# Designing a nanobody against a PqqD family protein

Our target was a PqqD family protein from a Verrucomicrobiota bacterium.

Target sequence: MTMDSIVVAGNDQVTTDLDGETIGLQMANGIYFNLNPVGTSVWKLIQEPRKVRRIYEELINEYTVQPEVCERDLLALLQQLAEAQLVIVES

Starting nanobody, numbered sequentially along the chain: QVQLQESGGGSVQAGGSLTLSCAASGYTESIAIMGWFRQAPGKENEGVAAIILSDGITTYADSVKGRFTISRDNAKDTVYLRMNSLKPEDTAIYYCASWFRGDERVSGPQYWGQGTQVTVSS

Predicted starting complex, target first:
Amino acid sequence: MTMDSIVVAGNDQVTTDLDGETIGLQMANGIYFNLNPVGTSVWKLIQEPRKVRRIYEELINEYTVQPEVCERDLLALLQQLAEAQLVIVES
Amino acid sequence: QVQLQESGGGSVQAGGSLTLSCAASGYTESIAIMGWFRQAPGKENEGVAAIILSDGITTYADSVKGRFTISRDNAKDTVYLRMNSLKPEDTAIYYCASWFRGDERVSGPQYWGQGTQVTVSS
Repeated sequence: MTMDSIVVAGNDQVTTDLDGETIGLQMANGIYFNLNPVGTSVWKLIQEPRKVRRIYEELINEYTVQPEVCERDLLALLQQLAEAQLVIVES
Repeated sequence: QVQLQESGGGSVQAGGSLTLSCAASGYTESIAIMGWFRQAPGKENEGVAAIILSDGITTYADSVKGRFTISRDNAKDTVYLRMNSLKPEDTAIYYCASWFRGDERVSGPQYWGQGTQVTVSS
């Protein structure tokens, strides 16, 4: 997973928004997930294929966060979701 | 701190119907999702249906879509699985499961029922 990777949310999840956060379930594997407000923004952006760098640019514009912290935390989030098969890495 | 109690299993002929219930007790306020899994002899455990308790959004395995319906009661601590047009392939032990809203970003079910047998005869 790099800043030049292209990511998209996997299929067969259901989600709901709860006060700016997301909870969801992938029924095939019984995997529950939850996302805080920043993670919810990321999840909404990857409903279509997105380059990680474009996601990062959106987050830096919207949130007061140090650039290297944002990059590290974004890559860690996407890697965790990809390992759980909730996110597909297309490149 | 949560107990799940299934009921409603039994034997029916193919084409018949059954409704399973799962009642949650104990500290139920943290339950976000309830659902059903099944395990047939010699097969892996498979997800059947689940419902997000807050808004009633449901999901189903492809093998049961159009035949099974999951629902919840108004108190959001009991779920039902109405199974119509049953086939011999639906024969399995059915397990209720619950997923808690918690700090962990990704998790499996935290609590399971003891299982209820469903047998569908040809």

All structures and binding effects described here were computed, and none was measured.

## 1. G102A + D103P + E104G + R105I

We began with G102A + D103P + E104G + R105I in CDR3, and computed binding went up. The binder's R105 had lain against target L35, L77 and Q80, hydrogen bonding to Q80 and N34. I105 instead nestled among target Q80, L81, A84 and L86, a largely nonpolar patch well suited to isoleucine.

The loop's backbone bonds shifted too: A102 and V106 engaged target Y32, G104 paired with target N34, and P103 only brushed it. We could not divide the credit among the four substitutions, and all entered the new reference.

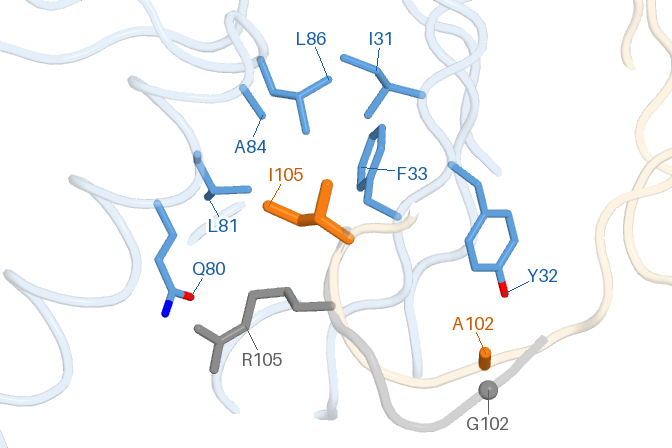
R105I and G102A near target Y32, Q80, L81, A84 and L86, with old side chains gray, new ones orange and target residues blue. In every panel, a dashed line is a polar contact in that particular model; the text counts only contacts that most of the models share.

## 2. I33T + R101S + P103V + G104L

With I33T + R101S + P103V + G104L, predicted binding was far weaker. In the reference, the binder's I33 rested on target L25 and Y32, while R101 covered target L18 and I23 and formed salt bridges with D19 and E21. Smaller, polar replacements may have removed too much contact, but the variant could not be placed reliably, so that remained a guess.

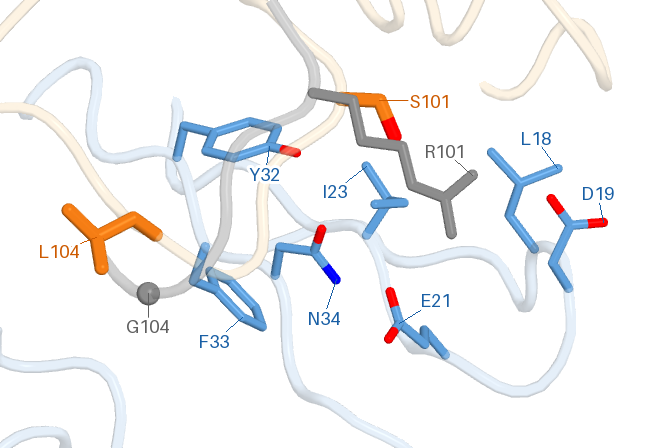
R101S and G104L near target L18, E21, I23 and N34, with the variant laid onto the earlier design's pose.

## 3. T59F + V106G

The calculation strongly disfavored T59F + V106G. The binder's T59 had met target V14 and M27; F59 met V14 and L25, and binder I52 lost target V14 and T15. G106 preserved the backbone pairing with target Y32 but had no side chain to lay against it. Either a bulky ring displacing CDR2 or the missing valine could have contributed.

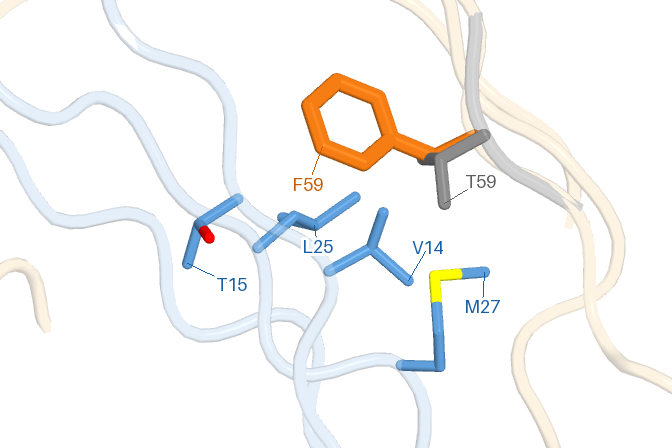
T59F near target V14, L25 and M27, with the old binder laid onto the new pose.

## 4. I33H + D55E + R101H + A102S

Next came I33H + D55E + R101H + A102S, a large predicted loss. The binder's H33 kept isoleucine's partners and added a hydrogen bond to the backbone of target G24. However, the longer E55 lost aspartate's hydrogen bond to target T16, and H101 gave up arginine's contacts and merely grazed target Y32. S102 bonded as alanine had. One new hydrogen bond apparently could not offset the other changes.

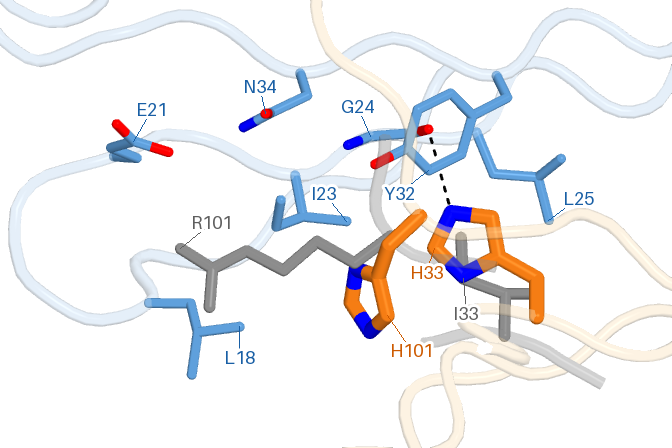
I33H and R101H near target L18, E21, I23, G24, L25 and Y32.

## 5. S54R + T59I

For S54R + T59I, both in CDR2, computed binding went down. R54 leaned on target L18, which serine had scarcely reached, and I59 added target Q13 to threonine's partners, V14 and M27. Meanwhile binder I52 lost target V14. A charged side chain beside a leucine may have been a poor match, though the contacts offered no clear explanation.

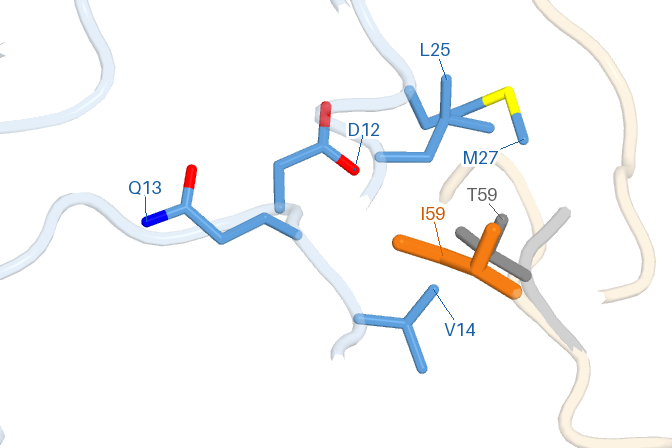
T59I beside target Q13, V14 and M27.

## 6. I52L + D55Y + I57W + T59V

The variant I52L + D55Y + I57W + T59V was predicted to bind worse. W57 spread from isoleucine's partner, target V14, across T15, T16 and I23 through L25, and V59 also reached L25. But L52 left the target's V14–T16 strand, and Y55 exchanged the hydrogen bond to T16 for contact with L18. The tryptophan's broad footprint seemed to come at its neighbors' expense.

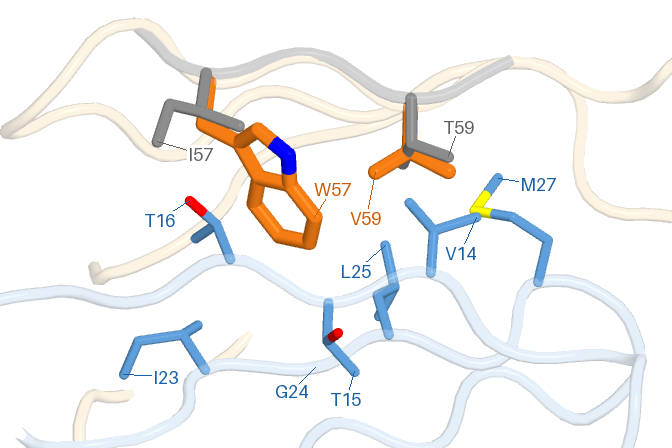
I57W and T59V near target V14–T16, I23–L25 and M27, with the old binder laid onto the new pose.

## 7. I105K + G108Y

Back in CDR3, I105K + G108Y gave a predicted loss. Y108 reached target I31, a contact glycine had lacked. K105, though, abandoned the patch at target Q80, L81, A84 and L86 and made only a backbone pairing with target N34. Binder S107 also took over from V106 in pairing with target Y32. The charged lysine plausibly suited the nonpolar patch poorly, letting the loop slip.

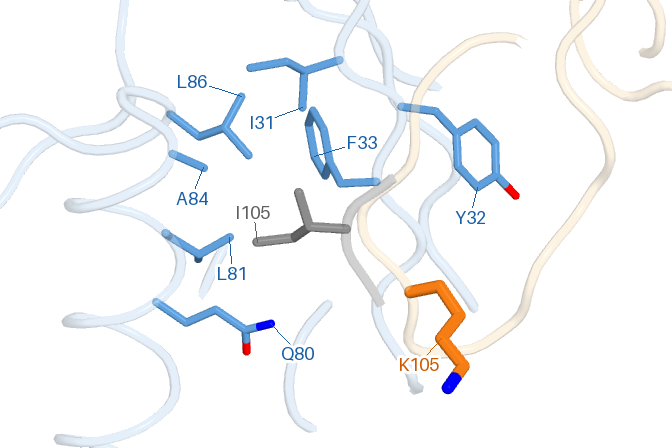
I105K near target Y32, Q80, L81, A84 and L86.

## 8. I33L + D55E + I57P + T59D

Predicted binding was weaker with I33L + D55E + I57P + T59D. The binder's L33 retained target L25 and Y32, but CDR2 loosened. E55 let go of target T16, P57 only skimmed the strand where isoleucine had held V14, and D59 lost target M27. Proline and an added charge were probably poor partners for this uncharged surface.

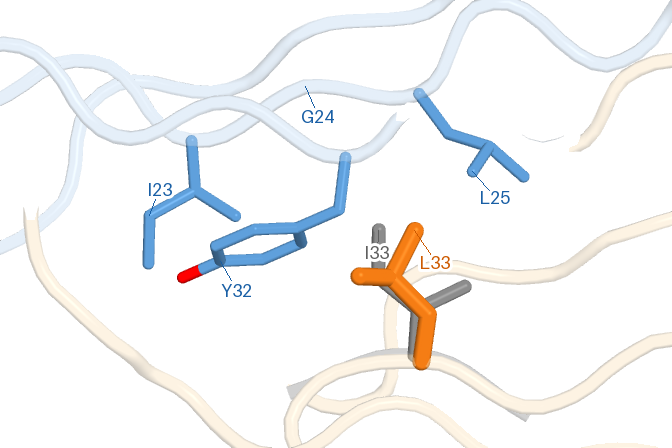
I33L beside target I23, G24, L25 and Y32.

## 9. S54A + F100Q

The calculation favored S54A + F100Q. The binder's A54 settled against target L18, where serine had made only glancing contact, and a methyl group is a natural partner for leucine. Position 100 hardly met target Y32 as either phenylalanine or glutamine, so the contacts did not explain any contribution it made. Both substitutions were carried into the reference.

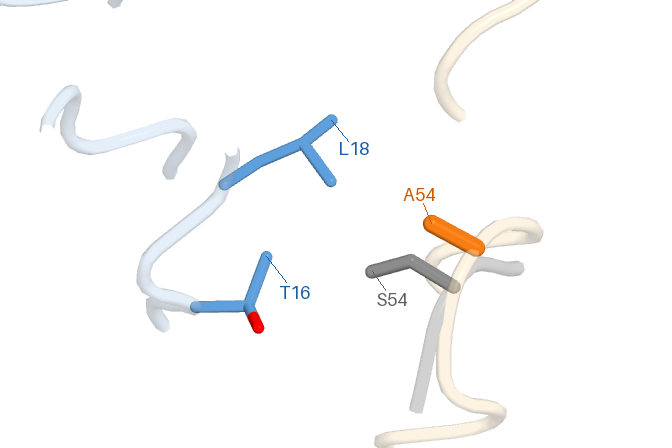
S54A beside target T16 and L18.

## 10. A54S + Q100F + A102G + I105P

With A54S + Q100F + A102G + I105P, computed binding went down sharply. The first three restored starting residues, with little change in their own contacts. P105 stayed on the target's helical patch but lost L81. Nearby, binder G104 lost its backbone pairing with target N34, and V106 its side-chain contact with target Y32. Proline may have distorted the loop, although this step also undid the previous gain.

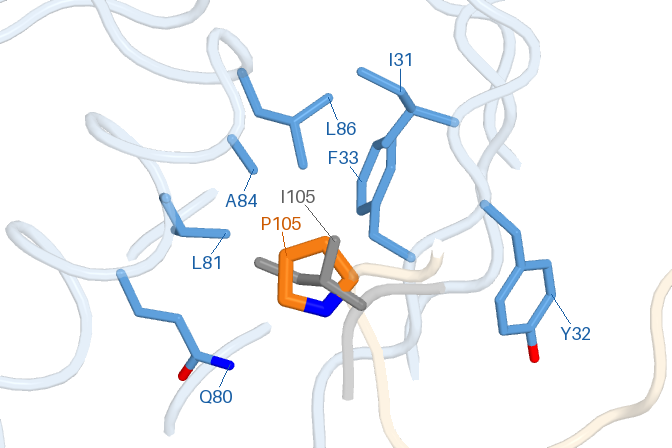
I105P near target Y32, Q80, L81, A84 and L86.

## 11. I57S + A102T + I105P + V106L

The combination I57S + A102T + I105P + V106L was predicted to bind much worse. S57 largely gave up isoleucine's hold on target V14 and T16, and P105 left the helical patch altogether. L106 kept valine's contacts, and T102 added a backbone hydrogen bond to target N34. Yet binder G104 lost its pairing with N34, as in step 10, again suggesting that proline at 105 disturbed the adjoining backbone.

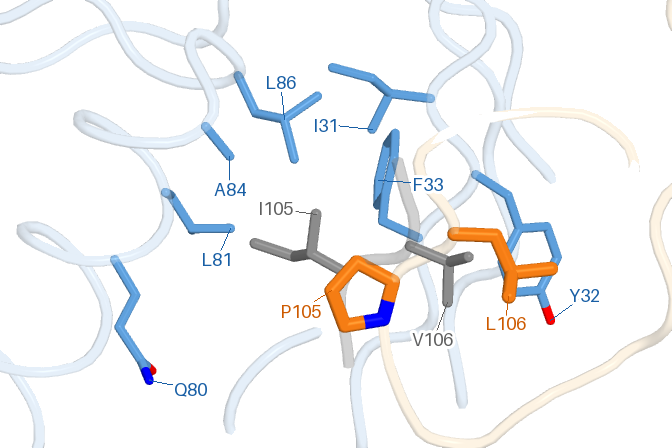
I105P and V106L near target Y32, F33, Q80, L81, A84 and L86.

## 12. A54G + S107G

Two glycines, A54G + S107G, brought a large predicted loss. G54 no longer reached target L18, while position 107 stayed marginal, near target G30. The effects extended further: binder I52 lost target V14 and T15, and binder G108 lost its backbone pairing with target G30. Glycine's flexibility may have loosened both loops.

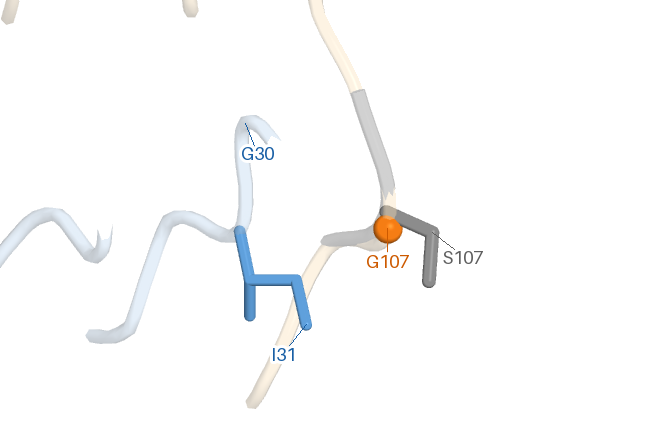
S107G beside target G30 and I31.

## 13. T59I + R101H

After T59I + R101H, computed binding was essentially unchanged, and the reference stood. I59 again added target Q13. H101 lost arginine's salt bridge to target E21 and only brushed L18 and I23, while binder I105 lost target L81. Unless the two substitutions offset each other, that salt bridge mattered little, and the losses in steps 4 and 5 may have owed more to the accompanying substitutions.

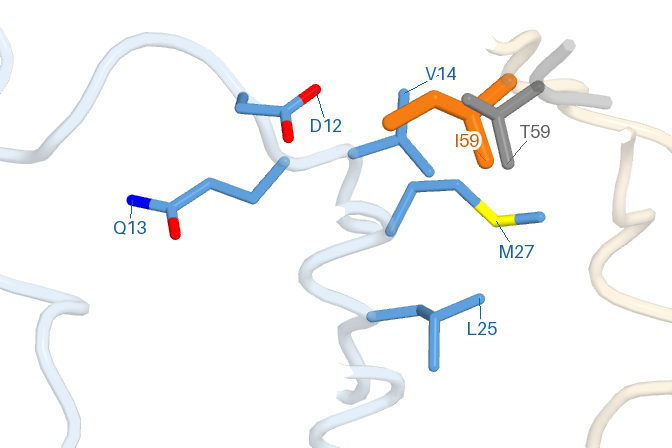
T59I beside target Q13, V14 and M27.

## 14. D55I + R101Q + P103D + G108S

Predicted binding fell steeply with D55I + R101Q + P103D + G108S. I55 still touched target T16 but could not form aspartate's hydrogen bond. Q101 withdrew from target L18, I23 and E21, S108 lost glycine's backbone pairing with target G30, and D103 remained peripheral. Binder I52 also lost all three of its target partners, so no single cause stood out.

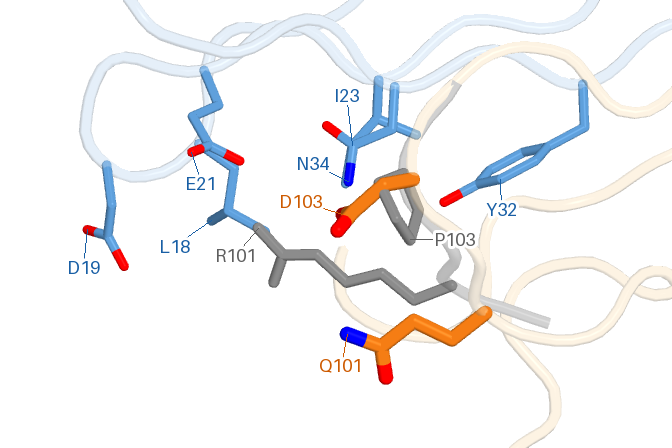
R101Q and P103D near target L18, E21, I23, Y32 and N34.

## 15. I33P + R101Q

The pair I33P + R101Q was heavily disfavored by the calculation. P33 still met target L25 and Y32, but Q101 again left target L18, I23 and E21. Binder A102 lost its hydrogen bond to target Y32, and binder I52 lost target V14 and T15. Glutamine may have supplied too little nonpolar surface, or proline may have strained the backbone.

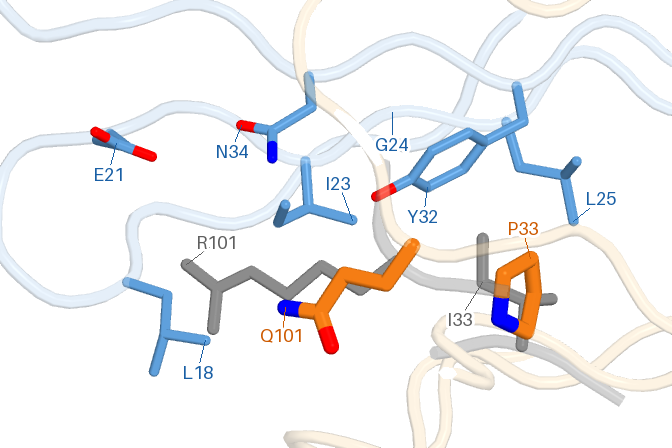
R101Q and I33P near target L18, E21, I23, L25 and Y32.

## 16. R101Y + S107Y

Two tyrosines, R101Y + S107Y, produced a predicted gain. Y101 kept arginine's contacts with target L18 and I23 without the salt bridge to E21, suggesting that covering these nonpolar residues was more useful than matching charge. Where S107 had only skirted target G30, Y107 spanned the target's strand residue I31 and helix residue A84. Either ring could have driven the gain, and both joined the reference.

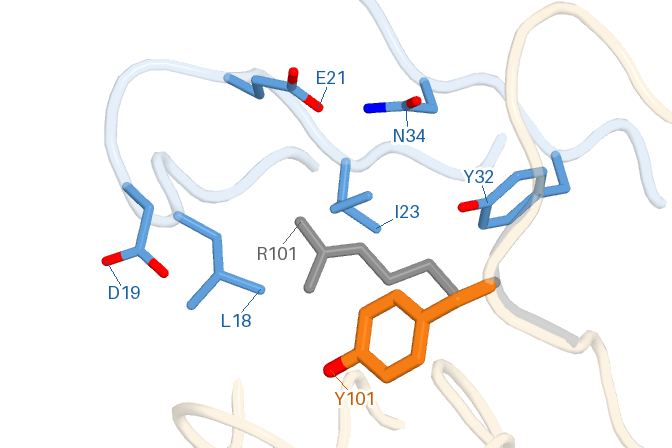
R101Y near target L18, D19, E21 and I23.

## 17. A102T + G104S

With A102T + G104S, predicted binding was weaker. T102 kept alanine's backbone hydrogen bond to target Y32, and S104 kept glycine's pairing with target N34, so the contacts did not account for the loss. Larger side chains may simply have fitted this stretch of the loop less comfortably.

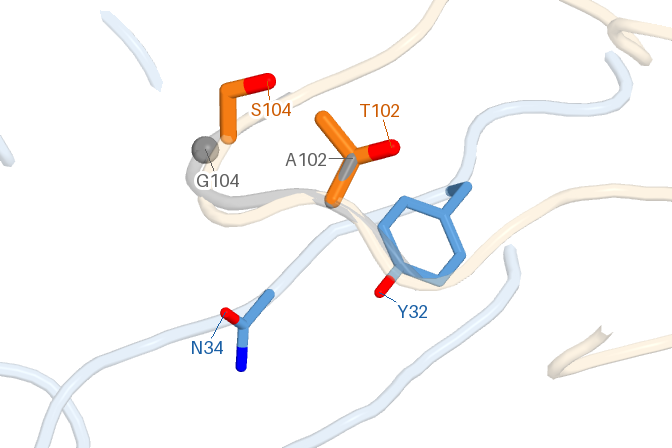
G104S and A102T beside target Y32 and N34.

## The final design and what the target wants

The best design overall came from step 16 and carried S54A + F100Q + R101Y + G102A + D103P + E104G + R105I + S107Y. It was predicted to bind far better than the starting nanobody, with a confidently modelled interface.

Final sequence: QVQLQESGGGSVQAGGSLTLSCAASGYTESIAIMGWFRQAPGKENEGVAAIILADGITTYADSVKGRFTISRDNAKDTVYLRMNSLKPEDTAIYYCASWQYAPGIVYGPQYWGQGTQVTVSS

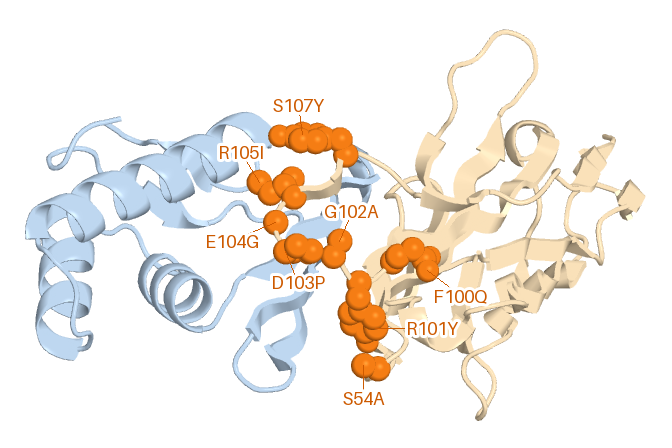
The whole final complex, with the target pale blue, the binder pale orange and side chains that differ from the start as orange spheres.

Because substitutions always came in groups, the preferences at individual positions remained inferences. Above all, the predictions favored a CDR3 running along the target's G30–N34 strand, with backbone hydrogen bonds from binder A102, G104, V106 and G108. Small residues suited 102 and 104, and valine at 106 added contact with target Y32.

Around that backbone, they favored nonpolar or aromatic side chains: I105 against target Q80, L81 and A84, Y107 across target I31 and A84, and Y101 over target L18 and I23. Binder I33 and the never-varied W99 covered target L25 and Y32.

In CDR2, the calculation preferred modest sizes: I52 and I57 along target V14–T16, A54 near target L18, T59 by target V14 and M27, and D55 hydrogen bonding to target T16.

The predictions argued against proline or lysine at binder position 105, glutamine at 101, glycine at 54, 106 or 107, bulky aromatics in CDR2, and replacing D55. New contacts generally failed to improve computed binding when they came with a loss of the CDR3 backbone pairing or of I52's hold on the target.